# Lab notebook: a minibinder for D,D-heptose 1,7-bisphosphate phosphatase

The target is D,D-heptose 1,7-bisphosphate phosphatase from Anaerolineae.

Target sequence: MRTAVFLDRDGVINRNIDGDYVRNWEEFEFLPGSREAVQKLLRENVPVIVVCNQACIGKGLVSEATVQEINRRLVAQTSAAGRKIRAVYYCPHRAEDGCQCRKPKPGMLLEAAADWDLDLTRCYMVGDAISDIEAGSAVGCTTFLVKTGRGSRALQERQNWKTQPDFIVENLAQAVEIVLKQREEPIW

Starting minibinder: MRLRRRTVRRDGRRIRIALLYPDERTGTTVYLVIVDDDDDDDDDTTIIIIIATPSHVKVFFFDN

Predicted complex (target, then binder):
């Protein structure tokens, strides 16, 4: 597997809870069109990998078991054509913990590349925050900033960013359209 | 290593969990999770591998 689409979860697939975390499955709500967008990638045989910061674990607010159950249900509800999201990587640390895995550090993307034999320059990173763009850019991914979740607010500070996204799109469905078009019509 | 097994039922599904590999030297723990539909249709079995490292967690989902 030489290529994959990396997705942030909160604010990309599901509705972000402003100032808080998704604490159980009942609080998990797909953004409009996001489930269908994931399913479209899977039907087109595009590998999908979720990469998310889950500082709620390190803060003691949500257990690892609860986060795993939420992600299991996410994977079950996005299955299509006998295919699933290949993997979920999550960092349980708080920002102050100084770990190597929390975005904007690219540690989880590097781990996924090793696990799945990915060429990260042929991969995509879709997120709603500059930390997603920084993580993806650091390892050569094509980057998408969605305006869902935190994305519209984050764009207000765009002129201060050291790294710019390759694309700014309304939502995950638009990102998926561009990804699939690039695969169908390789320029070079 | 000694295998530990647990069965949990949720939402019409049977979830079986086996601890496969606690590596005390690295702090890495590997779990096998098998999720079955309670209607006994083997085509609906999902196999999951959870790998908890000191730095992060990765969870692999396998196609049927």
């Amino acid at each position: 597997m030489r290529t994959a689409v990396f997705l942030d979860r909160d604010g990309v697939i599901n509705r972000n809870i402003d100032g808080d975390y998704v604490r159980n499955w009942e609080e998990f709500e797909f953004l409009p069109g996001s489930r269908e967008a994931v399913q479209k990638l899977l039907r087109e045989n595009v590998p999908v990998i979720v990469v998310c910061n889950q500082a709620c674990i390190g803060k003691g607010l949500v257990s690892e078991a609860t986060v795993q159950e939420i992600n299991r249900r996410l994977v079950a509800q996005t299955s299509a054509a006998g295919r699933k999201i290949r993997a979920v990587y999550y960092c349980p640390h708080r920002a102050e913990d100084g770990c190597q895995c929390r975005k904007p550090k690219p540690g989880m993307l590097l781990e996924a590349a090793a696990d799945w034999d990915l060429d990260l320059t042929r991969c995509y990173m879709v997120g709603d925050a500059i930390s997603d763009i920084e993580a993806g850019s650091a390892v050569g991914c094509t980057t998408f900033l969605v305006k869902t979740g935190r994305g519209s607010r984050a764009l207000q500070e765009r002129q201060n960013w050291k790294t710019q996204p390759d694309f700014i799109v309304e939502n995950l469905a638009q990102a998926v359209e561009i990804v699939l078009k690039q695969r169908e019509e390789p320029i070079w | 290593m000694r295998l530990r097994r647990r069965t949990v039922r949720r939402d019409g599904r049977r979830i079986r969990i086996a601890l496969l590999y606690p590596d005390e030297r690295t702090g890495t723990t590997v779990y096998l999770v098998i999720v079955d539909d309670d209607d006994d249709d083997d085509d609906d079995t999902t196999i999951i591998i959870i790998i908890a490292t000191p730095s992060h967690v990765k969870v692999f989902f396998f196609d049927n």

Every structure and every outcome below is a model's prediction; no experiment has tested any of them.

## Candidate 1: V57L, F60Y

The replacements V57L and F60Y, both on the binder's last strand, rank lower together than the starting design, which stays the working design. In that design, V57 pairs backbone to backbone with target Y90 and its side chain rests on the same tyrosine, while F60 covers A87, D115 and W116. With L57 and Y60, the model finds no reliable placement for either residue. Tyrosine's added hydroxyl may suit F60's largely nonpolar surroundings poorly, but the two effects cannot be separated.

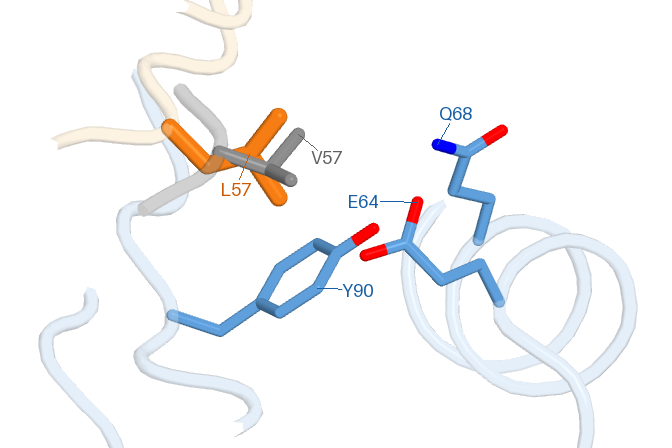
Close-up of V57L laid onto the earlier design's pose, with the old side chain in gray, the new one in orange and target residues E64, Q68 and Y90 in blue. The close-ups each come from a single predicted structure, whose polar contacts are dashed; some don't hold up in repeat predictions, and the text doesn't count them.

## Candidate 2: R13K, V57M, N64R

R13K, V57M and N64R have a negative predicted effect as a set, so the working design is unchanged. R13, on strand 2, sits near target R72, a neighbor of like charge. V57 holds Y90, and N64, near the chain's end, hydrogen-bonds to target K84. None of the three new residues is placed with confidence. One plausible problem is R64, which brings a positive charge toward K84 where a neutral asparagine had been.

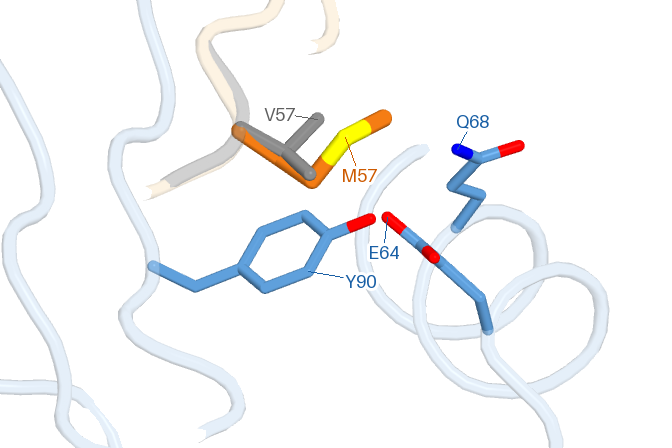
Close-up of V57M, with target residues E64, Q68 and Y90.

## Candidate 3: A52K, S55E

With A52K at the end of strand 4 and S55E in the loop that follows, the design ranks higher, and both replacements are carried forward. A52 makes no lasting contact with the target; K52 forms a salt bridge with target E64. At position 55 the backbone hydrogen bond to H93 survives, and the glutamate side chain adds one to the backbone of Q100. The likely gain is in polar pairing, above all lysine's positive charge meeting E64's negative one, though neither replacement is tested alone.

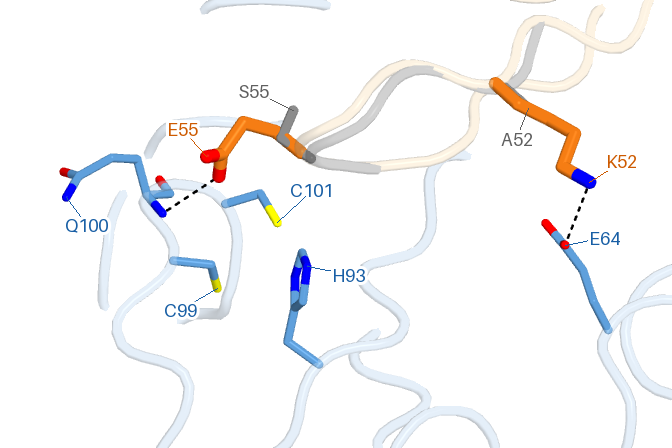
Close-up of S55E and A52K, with target residues E64, H93, C99, Q100 and C101.

## Candidate 4: D11M, E55D, F62I

D11M, E55D and F62I together rank lower, and the working design stays. D55 is not visibly the culprit: it keeps E55's hydrogen bonds and also reaches C101. I62 gains a backbone hydrogen bond to K84, where F62 makes only slight contact. The visible loss is at loop residue D11, whose salt bridge with target R73 disappears because methionine has no charge. That may explain the result, although D11 also sits uncomfortably near the like-charged E69.

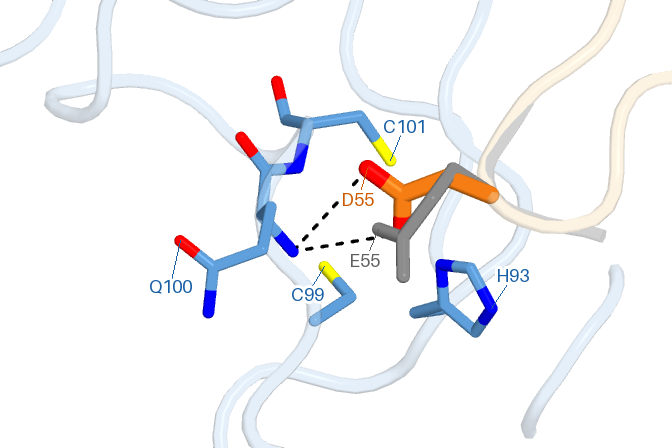
Close-up of E55D, with target residues H93, C99, Q100 and C101.

## Candidate 5: D11T, E55R, F61R

The predicted effect of D11T, E55R and F61R is strongly negative, and the working design is kept. F61, just past the last strand, packs against target V75, K84 and V88 and pairs through its backbone with R86. E55 grips the H93–Q100 stretch, and D11 pairs with R73. All three new residues lack a dependable pose. R61 probably fits badly, since it puts a positive charge in place of an aromatic ring beside K84 and R86; the share owed to each replacement is unknown.

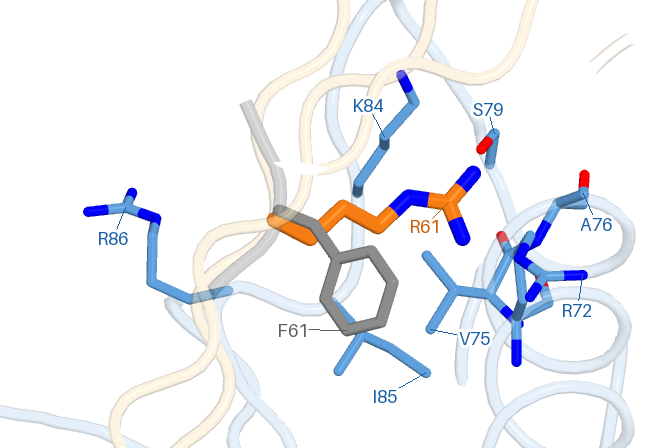
Close-up of F61R laid onto the earlier design's pose, with target residues R72, V75, A76, S79, K84, I85 and R86.

## Candidate 6: I48M, H56A, V57T

I48M, H56A and V57T rank higher as a group and become part of the working design. M48, on strand 4, still lies against target R72. In the loop, A56 keeps contact with C101 but trades E111 for M108. T57 retains everything V57 does with Y90 and adds a hydrogen bond to E64, which valine's nonpolar side chain cannot make. That extra bond may help, but contacts shift elsewhere too: V35 and T46 now meet R72, and P54 takes over the backbone hydrogen bond to H93 from E55.

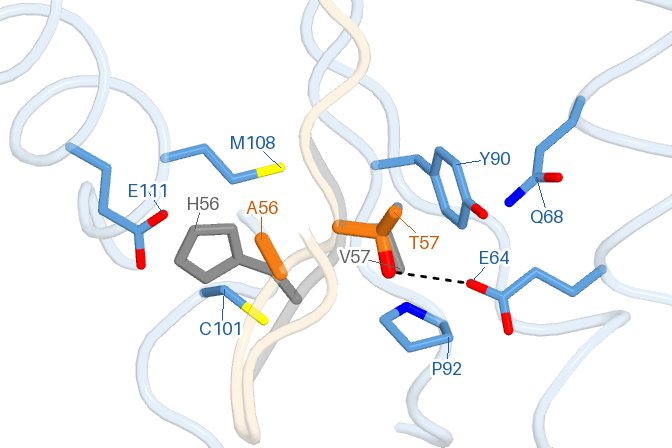
Close-up of H56A and V57T, with target residues E64, Q68, Y90, P92, C101, M108 and E111.

## Candidate 7: P22E, T29R, I47V

P22E, T29R and I47V also have a positive predicted effect and are carried forward. They sit on strands 2, 3 and 4, and none touches the target steadily before or after the change. The contacts therefore do not explain the gain. It may come from the binder's own fold, but nothing here shows that directly.

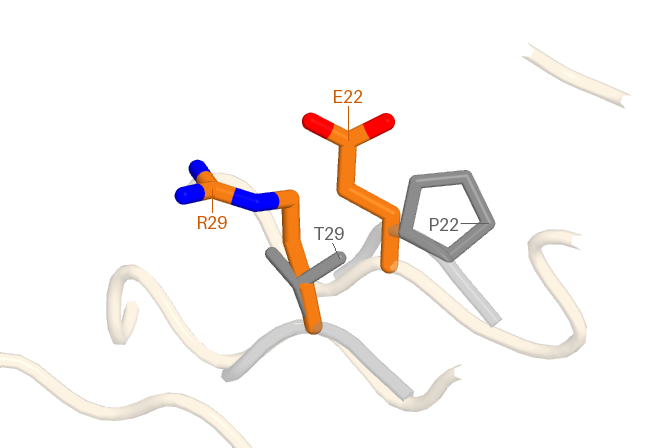
Close-up of P22E and T29R, with no target residue close enough to be drawn.

## Candidate 8: R13H, E55H

R13H and E55H rank lower together, leaving the working design as it was. By now R13 forms a salt bridge with target E69, while E55 packs along C99, Q100 and C101 and hydrogen-bonds to the backbone of the last two. H13 only grazes R72 and R73, and H55 makes loose contact around P92, H93, C101 and E111. Losing both charged side chains, and with them the E69 salt bridge, is a reasonable explanation.

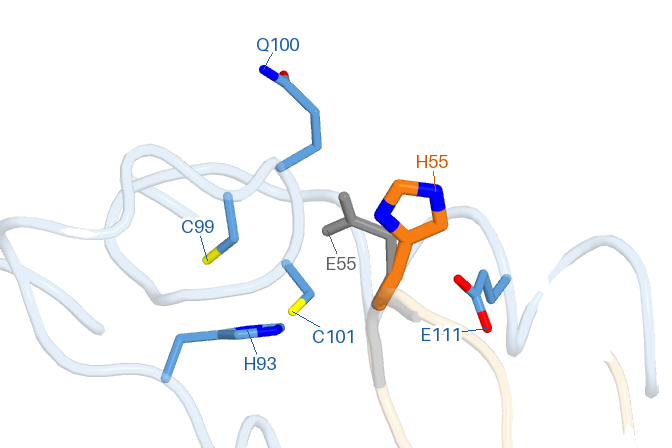
Close-up of E55H, with target residues H93, C99, Q100, C101 and E111.

## Candidate 9: K58R, F61H, F62L

K58R, F61H and F62L together rank far lower, so none is kept. K58, on the last strand, packs on Y89 and forms salt bridges with target E111 and D115. F61 nestles against R72, V75 and V88, while neighboring F62 has only light contact with K84. No trustworthy pose remains for the three new residues. Arginine keeps the positive charge at 58, so lost charge cannot be the reason there; the more polar H61 beside V75 and V88 is one suspect.

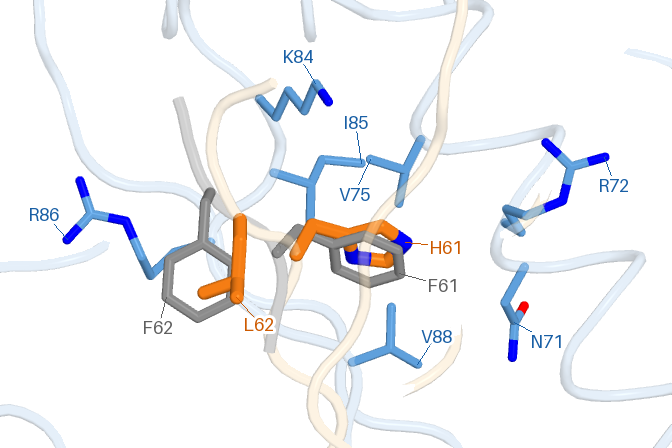
Close-up of F61H and F62L laid onto the earlier design's pose, with target residues N71, R72, V75, K84, I85, R86 and V88.

## Candidate 10: R10H, F62Y, D63T

R10H, F62Y and D63T have a negative combined effect in the predictions, and the working design stands. D63, near the chain's end, packs on target R83 and hydrogen-bonds to the backbone of K84; T63 has only faint contact with G82 and K84. Y62 gains a backbone hydrogen bond to K84, and H10 loses R10's slight touch on A65. Removing D63's negative charge from this positively charged stretch may be the costliest change, though N64 also loses its backbone pairing with G82.

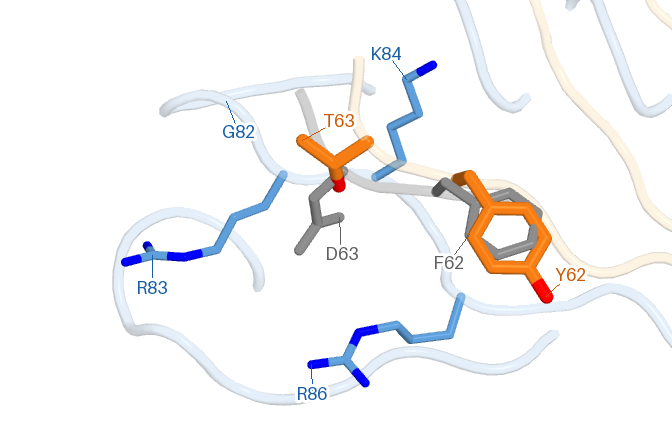
Close-up of D63T and F62Y, with target residues G82, R83, K84 and R86.

## Candidate 11: A56H, T57V

A56H and T57V, which restore the starting residues at these two positions, rank lower as a pair; A56 and T57 remain. H56 packs on C101 and E111 instead of C101 and M108. V57 keeps its hold on Y90 but gives up the hydrogen bond to E64, as a nonpolar side chain must. That loss may matter, yet E55 also lets go of C99 and of the backbone of C101, so the cause is shared at best.

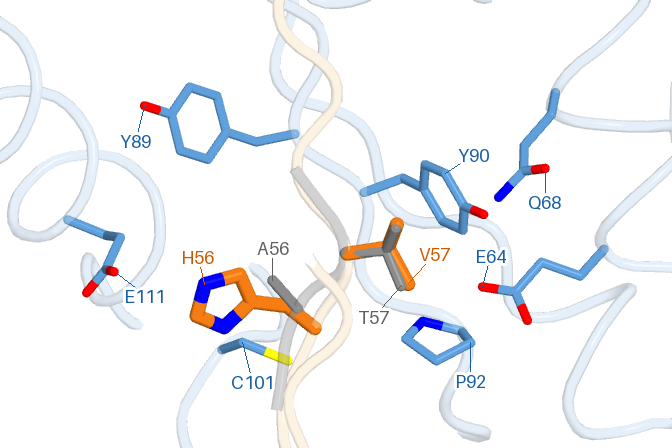
Close-up of T57V and A56H, with target residues E64, Q68, Y89, Y90, P92, C101 and E111.

## Candidate 12: R13T, M48F, F62Y

R13T, M48F and F62Y rank lower in combination, and the working design does not change. F48 still packs on R72, and Y62 touches K84 as lightly as F62 did. T13, however, has no steady contact, so the salt bridge to E69 is gone; threonine carries no charge to replace it. This is the clearest visible loss, although T46 also releases R72.

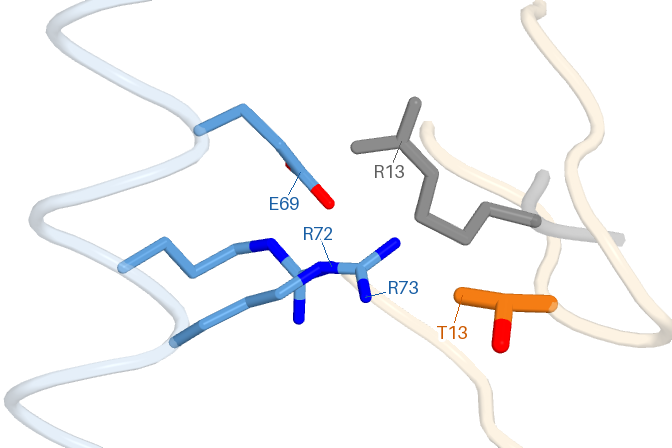
Close-up of R13T, with target residues E69, R72 and R73.

## Candidate 13: K52Q, A56R, K58L

The set K52Q, A56R and K58L ranks far lower, and the working design holds. K52 pairs with target E64, K58 with E111 and D115, and A56 fits against C101 and M108. The replacements have no confident placement. Q52 and L58 both remove a positive charge that faces acidic residues, which probably contributes, but bulky R56 changes at the same time.

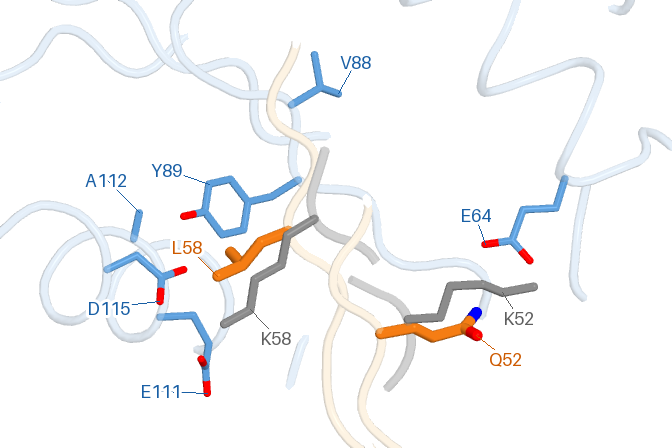
Close-up of K58L and K52Q laid onto the earlier design's pose, with target residues E64, V88, Y89, E111, A112 and D115.

## Candidate 14: K52G, K58S, F62H

K52G, K58S and F62H produce a large negative predicted effect, and all three are dropped. Again, both lysines that face target acids are gone, and again the model offers no firm pose. Neither glycine nor serine can supply the missing charge, which is the likeliest reason. F62 has little contact to lose, but H62's contribution is not isolated.

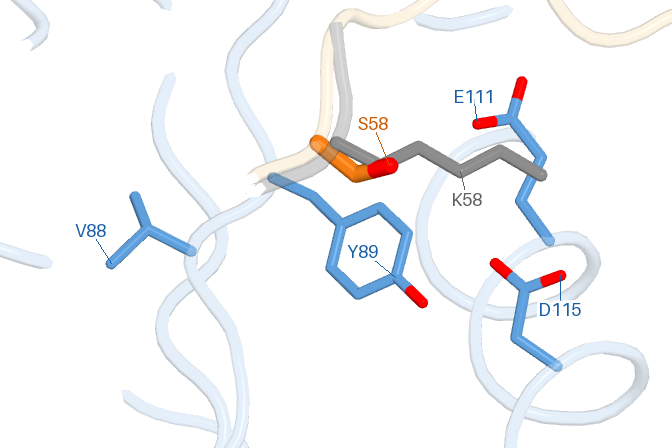
Close-up of K58S, with target residues V88, Y89, E111 and D115.

## Candidate 15: T46Y, E55S, A56Y

T46Y, E55S and A56Y together rank far lower, leaving the working design in place. Y56 gains a hydrogen bond to E111, but S55 keeps only a backbone hydrogen bond to H93, losing E55's contacts with C99, Q100 and C101. On strand 4, Y46 leaves R72 for A76 and K84. Serine is probably too short to do glutamate's work, though tyrosine's bulk at 46 and 56 could weigh as much.

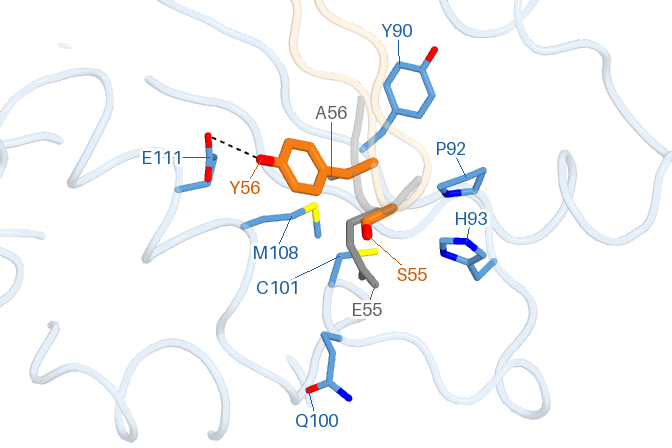
Close-up of E55S and A56Y, with target residues Y90, P92, H93, Q100, C101, M108 and E111.

## Candidate 16: K52A, E55N, A56H

K52A, E55N and A56H also rank far lower, so the working design is retained. H56 hydrogen-bonds to E111, yet A52 makes no steady contact, and N55 is left with a backbone hydrogen bond to H93. The loss of K52's charge opposite E64 may be important, alongside the loss of E55's side-chain contacts.

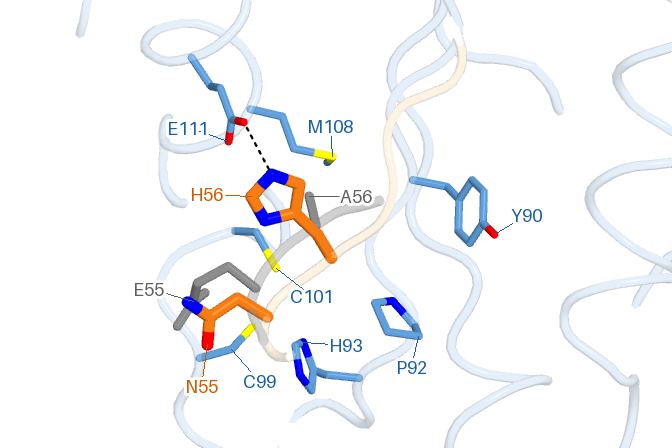
Close-up of E55N and A56H, with target residues Y90, P92, H93, C99, C101, M108 and E111.

## The final design

The overall best is the design carried forward from candidate 7, which ranks far higher than the start and has a confidently predicted interface.

Final minibinder: MRLRRRTVRRDGRRIRIALLYEDERTGTRVYLVIVDDDDDDDDDTTVMIIIKTPEATKVFFFDN

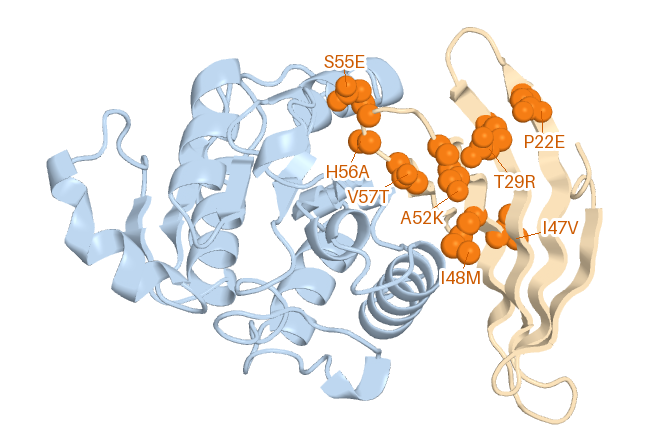
The whole final complex, with the target in pale blue, the binder in pale orange and the side chains that differ from the start as orange spheres.

## What this target wants from a binder

The predictions favor positive side chains opposite the target's acids: K52 facing E64, K58 facing E111 and D115, and R13 facing E69. Every set that removes one of these charges ranks lower. Charge alone may not suffice, since the sets with K13 and R58 fall too.

Position 55 favors glutamate, long and acidic, along C99 to C101; sets with D, R, H, S or N there all rank lower. Beside it, small A56 is favored over H, R or Y, even where the larger residue gains a bond to E111. T57 combines a hold on Y90 with a hydrogen bond to E64.

Aromatic F60 and F61 suit the patch around V75, A87, V88 and W116, and arginine or histidine at 61 is best avoided. D63 suits the stretch at R83 and K84. Because these replacements were tested only in groups, each preference is a lead rather than a rule, and the gain from E22, R29 and V47 is a reminder that contacts do not explain everything.